Designing an antibody Fv against a HEPN domain protein

The target, a HEPN domain-containing protein from an unclassified Roseateles bacterium: MSVSSRNLFTLARSLSTSTDEATLRAAISRAYYAAYHRCLDWERQLPRRGSDTGVHGVHACLISRLESPHRHCSPLQAQRSKAIGKQLREQRDRRTFADYSIHGHLPRQFVSAQLTSTADLLKQCDQSNGSPRSGKRRTR

The starting antibody variable domains: VH: QVKLQQSGAEFVKAGASVKLSCKTSGYTFTELNMHWVKQSPGQGLEWIGEIYTGKGKTNYNQKFKGKATLTVDKSSSTAYMHLNSLTSEDSAVYYCTSMLSLRVSWGQGTTVTVSS VL: DIELTQSPLSLPVSLGDQASISCTSSQSVQLSEDLALLHWYLQKPGQSPKLLIYTASRRASGVPDRFSGSGSGTDFTLKISRVEAADLGIYFCSQIHQLPWTFGGGTKLEIK

Predicted complex (target, then binder):
Amino acid sequence: MSVSSRNLFTLARSLSTSTDEATLRAAISRAYYAAYHRCLDWERQLPRRGSDTGVHGVHACLISRLESPHRHCSPLQAQRSKAIGKQLREQRDRRTFADYSIHGHLPRQFVSAQLTSTADLLKQCDQSNGSPRSGKRRTR
Amino acid sequence: QVKLQQSGAEFVKAGASVKLSCKTSGYTFTELNMHWVKQSPGQGLEWIGEIYTGKGKTNYNQKFKGKATLTVDKSSSTAYMHLNSLTSEDSAVYYCTSMLSLRVSWGQGTTVTVSS
Amino acid sequence: DIELTQSPLSLPVSLGDQASISCTSSQSVQLSEDLALLHWYLQKPGQSPKLLIYTASRRASGVPDRFSGSGSGTDFTLKISRVEAADLGIYFCSQIHQLPWTFGGGTKLEIK
Repeated sequence: MSVSSRNLFTLARSLSTSTDEATLRAAISRAYYAAYHRCLDWERQLPRRGSDTGVHGVHACLISRLESPHRHCSPLQAQRSKAIGKQLREQRDRRTFADYSIHGHLPRQFVSAQLTSTADLLKQCDQSNGSPRSGKRRTR
Repeated sequence: QVKLQQSGAEFVKAGASVKLSCKTSGYTFTELNMHWVKQSPGQGLEWIGEIYTGKGKTNYNQKFKGKATLTVDKSSSTAYMHLNSLTSEDSAVYYCTSMLSLRVSWGQGTTVTVSS
Repeated sequence: DIELTQSPLSLPVSLGDQASISCTSSQSVQLSEDLALLHWYLQKPGQSPKLLIYTASRRASGVPDRFSGSGSGTDFTLKISRVEAADLGIYFCSQIHQLPWTFGGGTKLEIK
């Protein structure tokens, strides 16, 4: 059995209707992982990976590479990569708060911000990277 | 980004009450945590409390329980702080603040001056 | 409550100098290996505090790169590589790791 990034996001949206803080923290986490895995797949479409020199941990490395795109990326690819990396970093920070700040109070806007950012990021990742499009990608 | 517009300066007598306002724009009001901070010349910055603007749940610094009451009006996207039984120690600048993605935005501040 | 102690309280400088301000917390404000919930503000006379650095090391939008933040756990530093007249004012550290939020006592950056 496997799940997609869209399945993880659907779960996050379902959990987000709760009034229970622990459930809302889980929604933030599921939305982050939907975005994280989609970004890994999106990165594979680039001509070269960006830089993660001196960075540790799979999350931090991906974010660093997205924020520091390789010089072989087209200007459009580099712009998109930096924007996606910045969004993913903010989502990771909200997820870190949700997972580890157990004595803190969850800011209510974290839930809506996380869901909006994940939806936008999935949409951006579904767009072409400036390569010639197949006919099926050019049509609706 | 969220914009926080605070009410004007207040000059009030000791023993009176005052109600300060913080009008919000640029974000969905009911999804915010509104915080209030006091700045005194000799005591610096002190967190007063917070209100969840959607449900109205409040958390207060123990120092300000009984002094400050936080409320909201969803129809005007405005948060309020009521200060009662004012003394000269309440003379300060009061800020509303809100946090988005670990960054904190501040209103311009409302000066309260309490005369004897 | 988490106490924040700033040093120095007053920092006289000449324009173009490097400035360094310390903030020490009574308890860790570190949430994860690379995320500390410690912020730096500049307040100029008659203005509200302006966010300079959030989460110890990240510059807020529009903040020049001569401002840098560093540190982790309980010990944090704000550096200004070349002080300009626009940088004069009072600097505060603050923590959002737990309620109540608390603030350092301030450091006044002023011309010698």

The site spans a helical stretch of the target from Arg89 to Tyr100, a loop from Ser101 to Pro107, and a helix beginning at Arg108. Binder residues are called heavy or light and numbered sequentially along each chain. All structures and binding outcomes here are computed predictions, not measurements.

Round 1. Q: What happens on mutating heavy serine 101 to isoleucine? A: Predicted affinity decreases sharply. Heavy Ser101, in CDR-H3, hydrogen-bonds to target Arg94, which isoleucine's side chain cannot do. The mutant has no reliable modelled pose, so the need for a polar group here is an inference. The starting design stays.

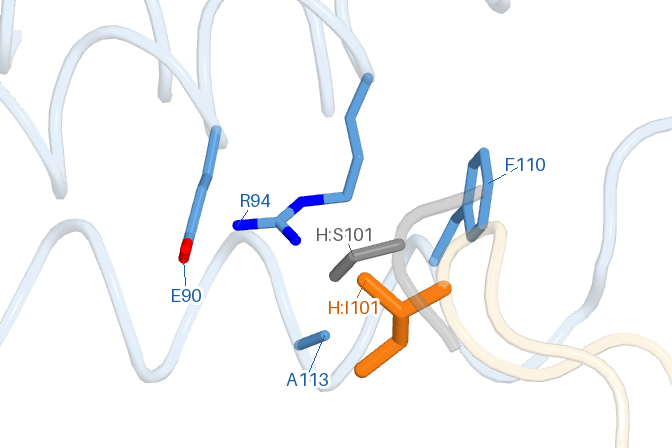
Heavy serine 101 to isoleucine near target Glu90, Arg94 and Phe110, with the old side chain gray, the new one orange and target residues blue. Each close-up shows one of several predicted models, with close polar atoms joined by dashes; a bond that most other predictions lack is treated as absent in the text.

Round 2. Q: How do heavy tyrosine 27 to glutamate and light arginine 58 to glycine fare together? A: They are predicted to weaken binding greatly and are dropped. Heavy Tyr27 (CDR-H1) rests against target Gln109 and hydrogen-bonds to Ser112. Light Arg58 (CDR-L2) forms a salt bridge with target Asp93, despite lying near the positive Arg89 and Arg92. Losing the ring or the salt bridge could be responsible, but no dependable pose emerges.

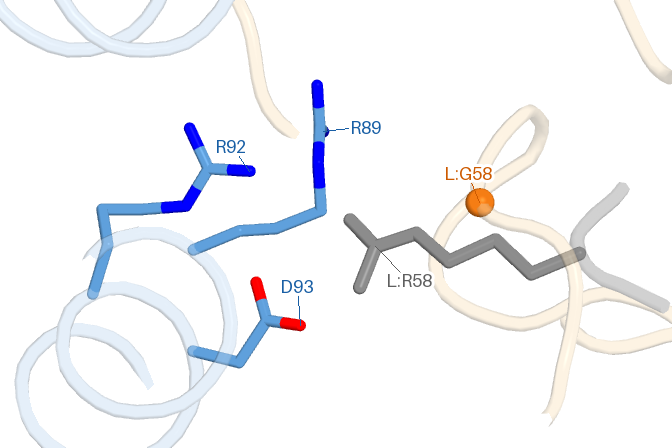
Light arginine 58 to glycine, with target Arg89, Arg92 and Asp93.

Round 3. Q: What follows from heavy leucine 102 to isoleucine plus light leucine 99 to phenylalanine? A: The pair is predicted to destabilize the complex severely and is discarded. Heavy Leu102 (CDR-H3) lies against target Phe110, and light Leu99 (CDR-L3) against target His105. Both replacements are hydrophobic, so shape may be the problem, though the uncertain pose leaves the cause open.

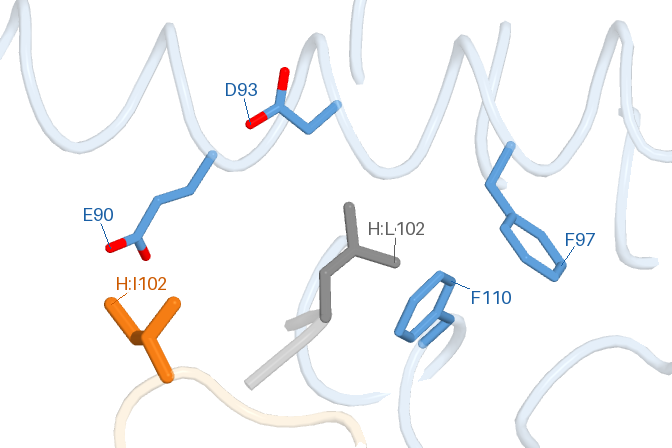
Heavy leucine 102 to isoleucine, overlaid on the earlier design's pose, with target Asp93, Phe97 and Phe110.

Round 4. Q: What does light leucine 31 to isoleucine do? A: Predicted affinity is about the same, so the mutation is not kept. Light Leu31 (CDR-L1) touches target Thr96, Phe97, Tyr100 and Ser101, while isoleucine retains only Thr96 and Phe97. Light Arg58 also ends up farther from target Arg92. Reduced repulsion may offset the lost packing, or those contacts may matter little.

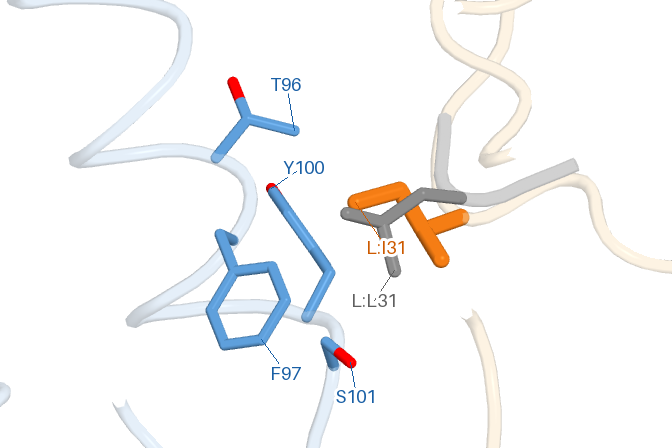
Light leucine 31 to isoleucine, with target Thr96, Phe97, Tyr100 and Ser101.

Round 5. Q: What comes of heavy tyrosine 52 to phenylalanine with heavy leucine 102 to methionine? A: The modelled interaction is essentially unchanged, and the starting design remains. Either ring at heavy 52 (CDR-H2) only grazes the target. The flexible heavy Met102 reaches target Asp93 and Phe97 as well as Phe110. Heavy Tyr27 gains a hydrogen bond to the target's Gln109 backbone, but heavy Asn33 loses one to the Arg108 backbone, so gains and losses may cancel.

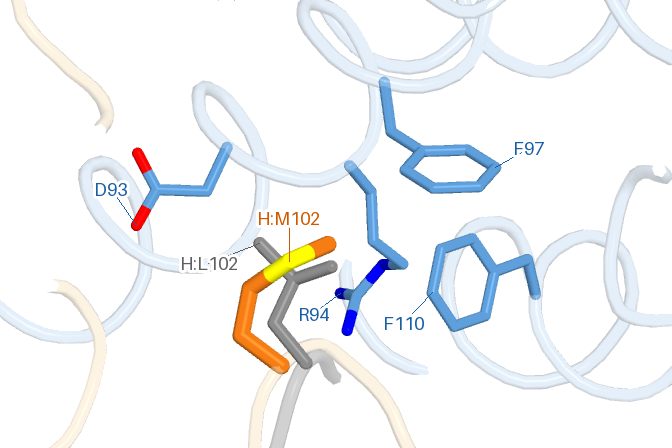
Heavy leucine 102 to methionine, with target Asp93, Arg94, Phe97 and Phe110.

Round 6. Q: What is the effect of heavy glutamate 31 to leucine, heavy serine 101 to tryptophan and light leucine 37 to phenylalanine? A: Together they are predicted to impair binding badly, and none is kept. Heavy Glu31 (CDR-H1) hydrogen-bonds to target Ser112 and, backbone to backbone, to Gln109. Heavy Ser101 bonds to target Arg94, and light Leu37 (CDR-L1) contacts target Phe97. Lost polar groups or crowding could explain the result, but the mutant cannot be placed confidently.

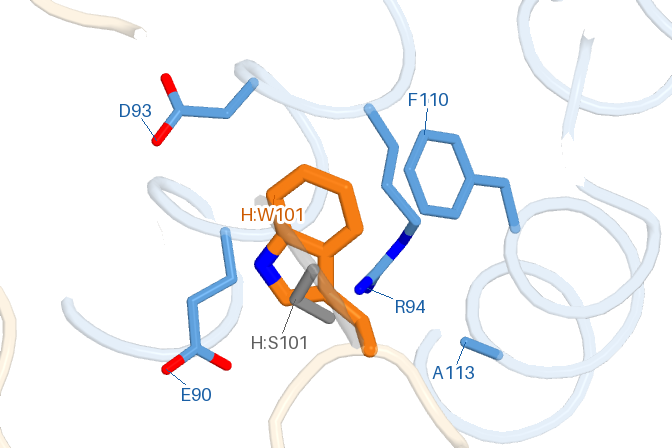
Heavy serine 101 to tryptophan, with target Glu90, Asp93, Arg94 and Phe110.

Round 7. Q: How does heavy asparagine 59 to arginine fare? A: Predicted binding holds roughly steady, and the mutation is left behind. Both side chains at this CDR-H2 position lie against target His105 and hydrogen-bond to it. The extra length and charge find no new partner.

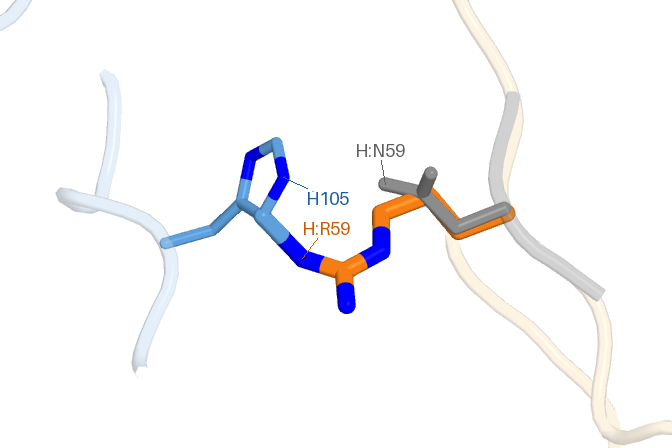
Heavy asparagine 59 to arginine, with target His105.

Round 8. Q: What happens with heavy glutamate 50 to lysine? A: The modelled interaction gets weaker, so the starting design stays. Heavy Glu50 (CDR-H2) hydrogen-bonds to target His105, whereas lysine merely touches it. Heavy Asn33 also loses its bond to the target's Arg108 backbone, although heavy Tyr52 now leans on Arg108. The histidine probably prefers a hydrogen-bond acceptor here to a positive amine.

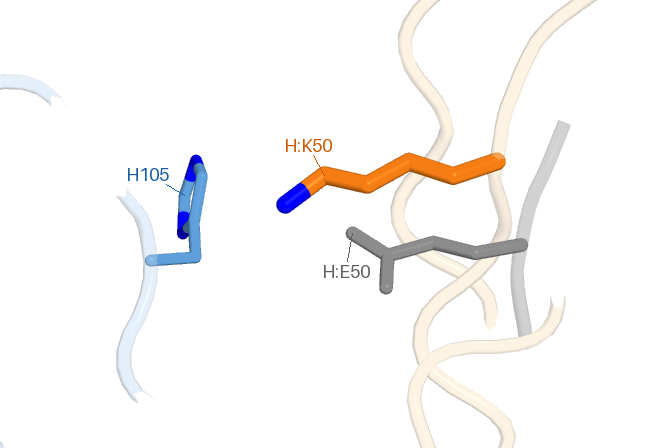
Heavy glutamate 50 to lysine, with target His105.

Round 9. Q: What results from heavy serine 101 to asparagine, light valine 29 to leucine and light leucine 99 to methionine? A: The combination is predicted to strengthen binding and becomes the best design so far. Heavy Asn101 keeps the hydrogen bond to target Arg94 and adds bonds to Gln109 through its side chain and backbone. Light Met99 contacts target His105 as leucine did, and light 29 (CDR-L1) has no lasting target contact either way. The amide, able to donate and accept hydrogen bonds, is a plausible contributor, but it is not tested alone.

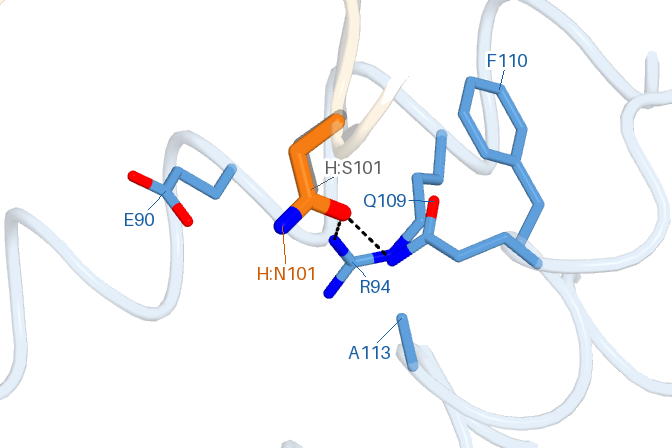
Heavy serine 101 to asparagine, with target Arg94, Gln109 and Phe110.

Round 10. Q: What does heavy glutamate 31 to aspartate do? A: Predicted affinity increases, making this the best design so far. The shorter acid keeps the hydrogen bond to target Ser112 and the backbone pairing with Gln109, while heavy Tyr52 settles against target Arg108. That contact also appears in round 8, so it is no guarantee of a gain. A closer fit is possible, but the contacts do not fully explain the result.

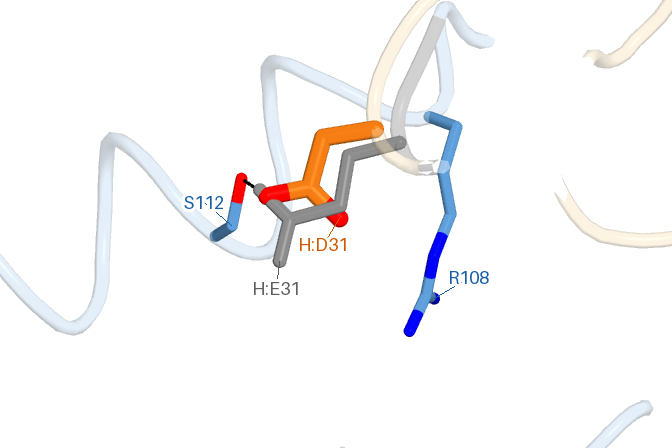
Heavy glutamate 31 to aspartate, with target Arg108 and Ser112.

Round 11. Q: How do heavy aspartate 31 to glutamate and heavy asparagine 101 to serine fare together? A: These reversions are predicted to weaken binding, so the round 10 design stays. Heavy Glu31 keeps its hydrogen bonds and adds packing against target Ser112. Heavy Ser101 retains the bond to target Arg94 and its backbone bond to Gln109, but lacks the side-chain bond to Gln109. Since round 10 already favors aspartate, serine's share of the loss is unclear.

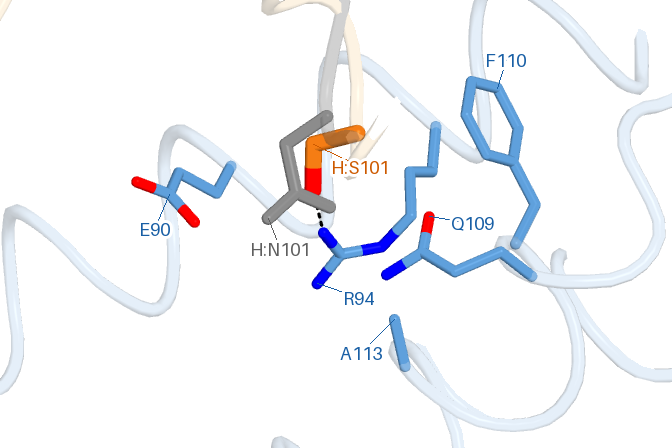
Heavy asparagine 101 to serine, with target Arg94, Gln109 and Phe110.

Round 12. Q: What follows from heavy aspartate 31 to proline? A: The mutation is predicted to destabilize the complex and is dropped. Proline, which lacks both a backbone NH and a polar side chain, loses the bonds to target Gln109 and Ser112 and only brushes Gln109. Heavy Tyr27 loses its hold on Gln109, and heavy Tyr52 its bond to the target's Leu106 backbone. New contacts to Gln109 from heavy Leu32, Asn33 and Met99 apparently fail to compensate.

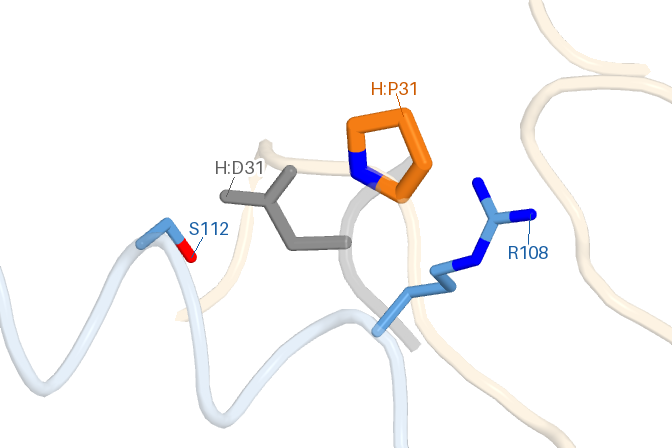
Heavy aspartate 31 to proline, with target Arg108 and Ser112.

Round 13. Q: What comes of light leucine 35 to tyrosine with light isoleucine 96 to arginine? A: The modelled interaction gets much weaker, and the round 10 design remains. Light Leu35 (CDR-L1) sits against target Asp93 and Thr96, while light Ile96 (CDR-L3) just reaches target Phe97. Tyrosine may crowd the helix, or arginine may bury a charge, but without a trustworthy pose both ideas are tentative.

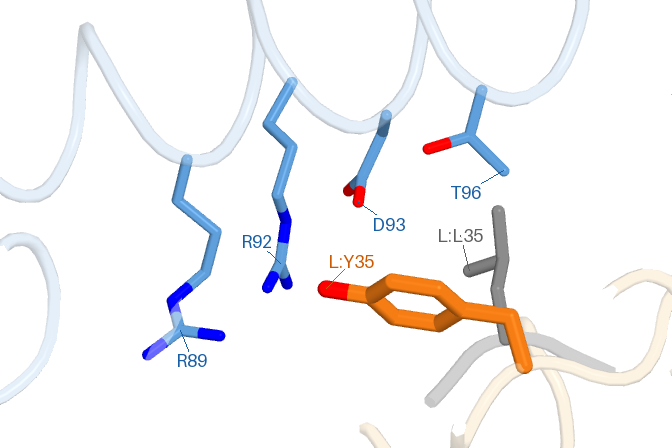
Light leucine 35 to tyrosine, overlaid on the earlier design's pose, with target Arg92, Asp93 and Thr96.

Round 14. Q: What is the effect of heavy leucine 100 to isoleucine with heavy leucine 102 to phenylalanine? A: They are predicted to improve binding, and both are carried forward. Heavy Ile100 (CDR-H3) contacts target Gln109 as leucine did. Heavy Phe102 extends leucine's contact with target Phe110 to Asp93, Arg94 and Phe97. An aromatic ring plausibly suits this patch between two phenylalanines, though the mutations are not tested separately.

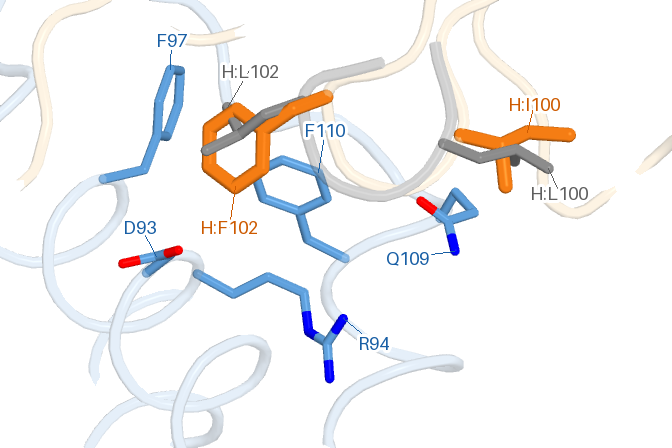
Heavy leucine 100 to isoleucine and leucine 102 to phenylalanine, with target Asp93, Arg94, Phe97, Gln109 and Phe110.

The round 14 design is the best overall, with a confidently modelled interface and far stronger predicted binding than the start. It carries heavy Asp31, Ile100, Asn101 and Phe102, and light Leu29 and Met99.

Its sequence: VH: QVKLQQSGAEFVKAGASVKLSCKTSGYTFTDLNMHWVKQSPGQGLEWIGEIYTGKGKTNYNQKFKGKATLTVDKSSSTAYMHLNSLTSEDSAVYYCTSMINFRVSWGQGTTVTVSS VL: DIELTQSPLSLPVSLGDQASISCTSSQSLQLSEDLALLHWYLQKPGQSPKLLIYTASRRASGVPDRFSGSGSGTDFTLKISRVEAADLGIYFCSQIHQMPWTFGGGTKLEIK

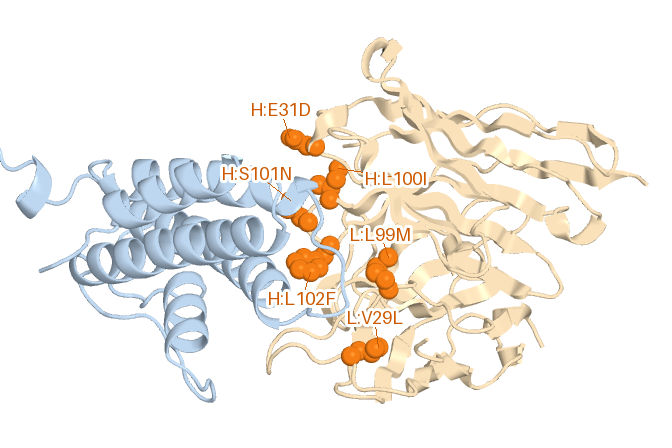
The whole final complex, with the target pale blue, the binder pale orange and side chains that differ from the start as orange spheres.

The predictions favor hydrogen-bonding partners around target Arg94, His105, Gln109 and Ser112: a short acid at heavy 31, glutamate at heavy 50, and a small polar residue at heavy 101, asparagine in the best design. Heavy 59 accepts asparagine or arginine. Around target Thr96, Phe97 and Phe110, the favored design places phenylalanine at heavy 102 and leucines at light 31, 35 and 37. It also retains heavy Tyr27 against target Gln109 and salt bridges from heavy Arg103, light Asp34 and light Arg58 to target Glu90, Arg92 and Asp93, respectively, though none is tested alone.

The predictions argue against isoleucine at heavy 101, lysine at heavy 50 and proline at heavy 31. Aromatic replacements at heavy 101 and light 35, 37 and 99 also deserve caution, although their large predicted losses all come in combination with other mutations.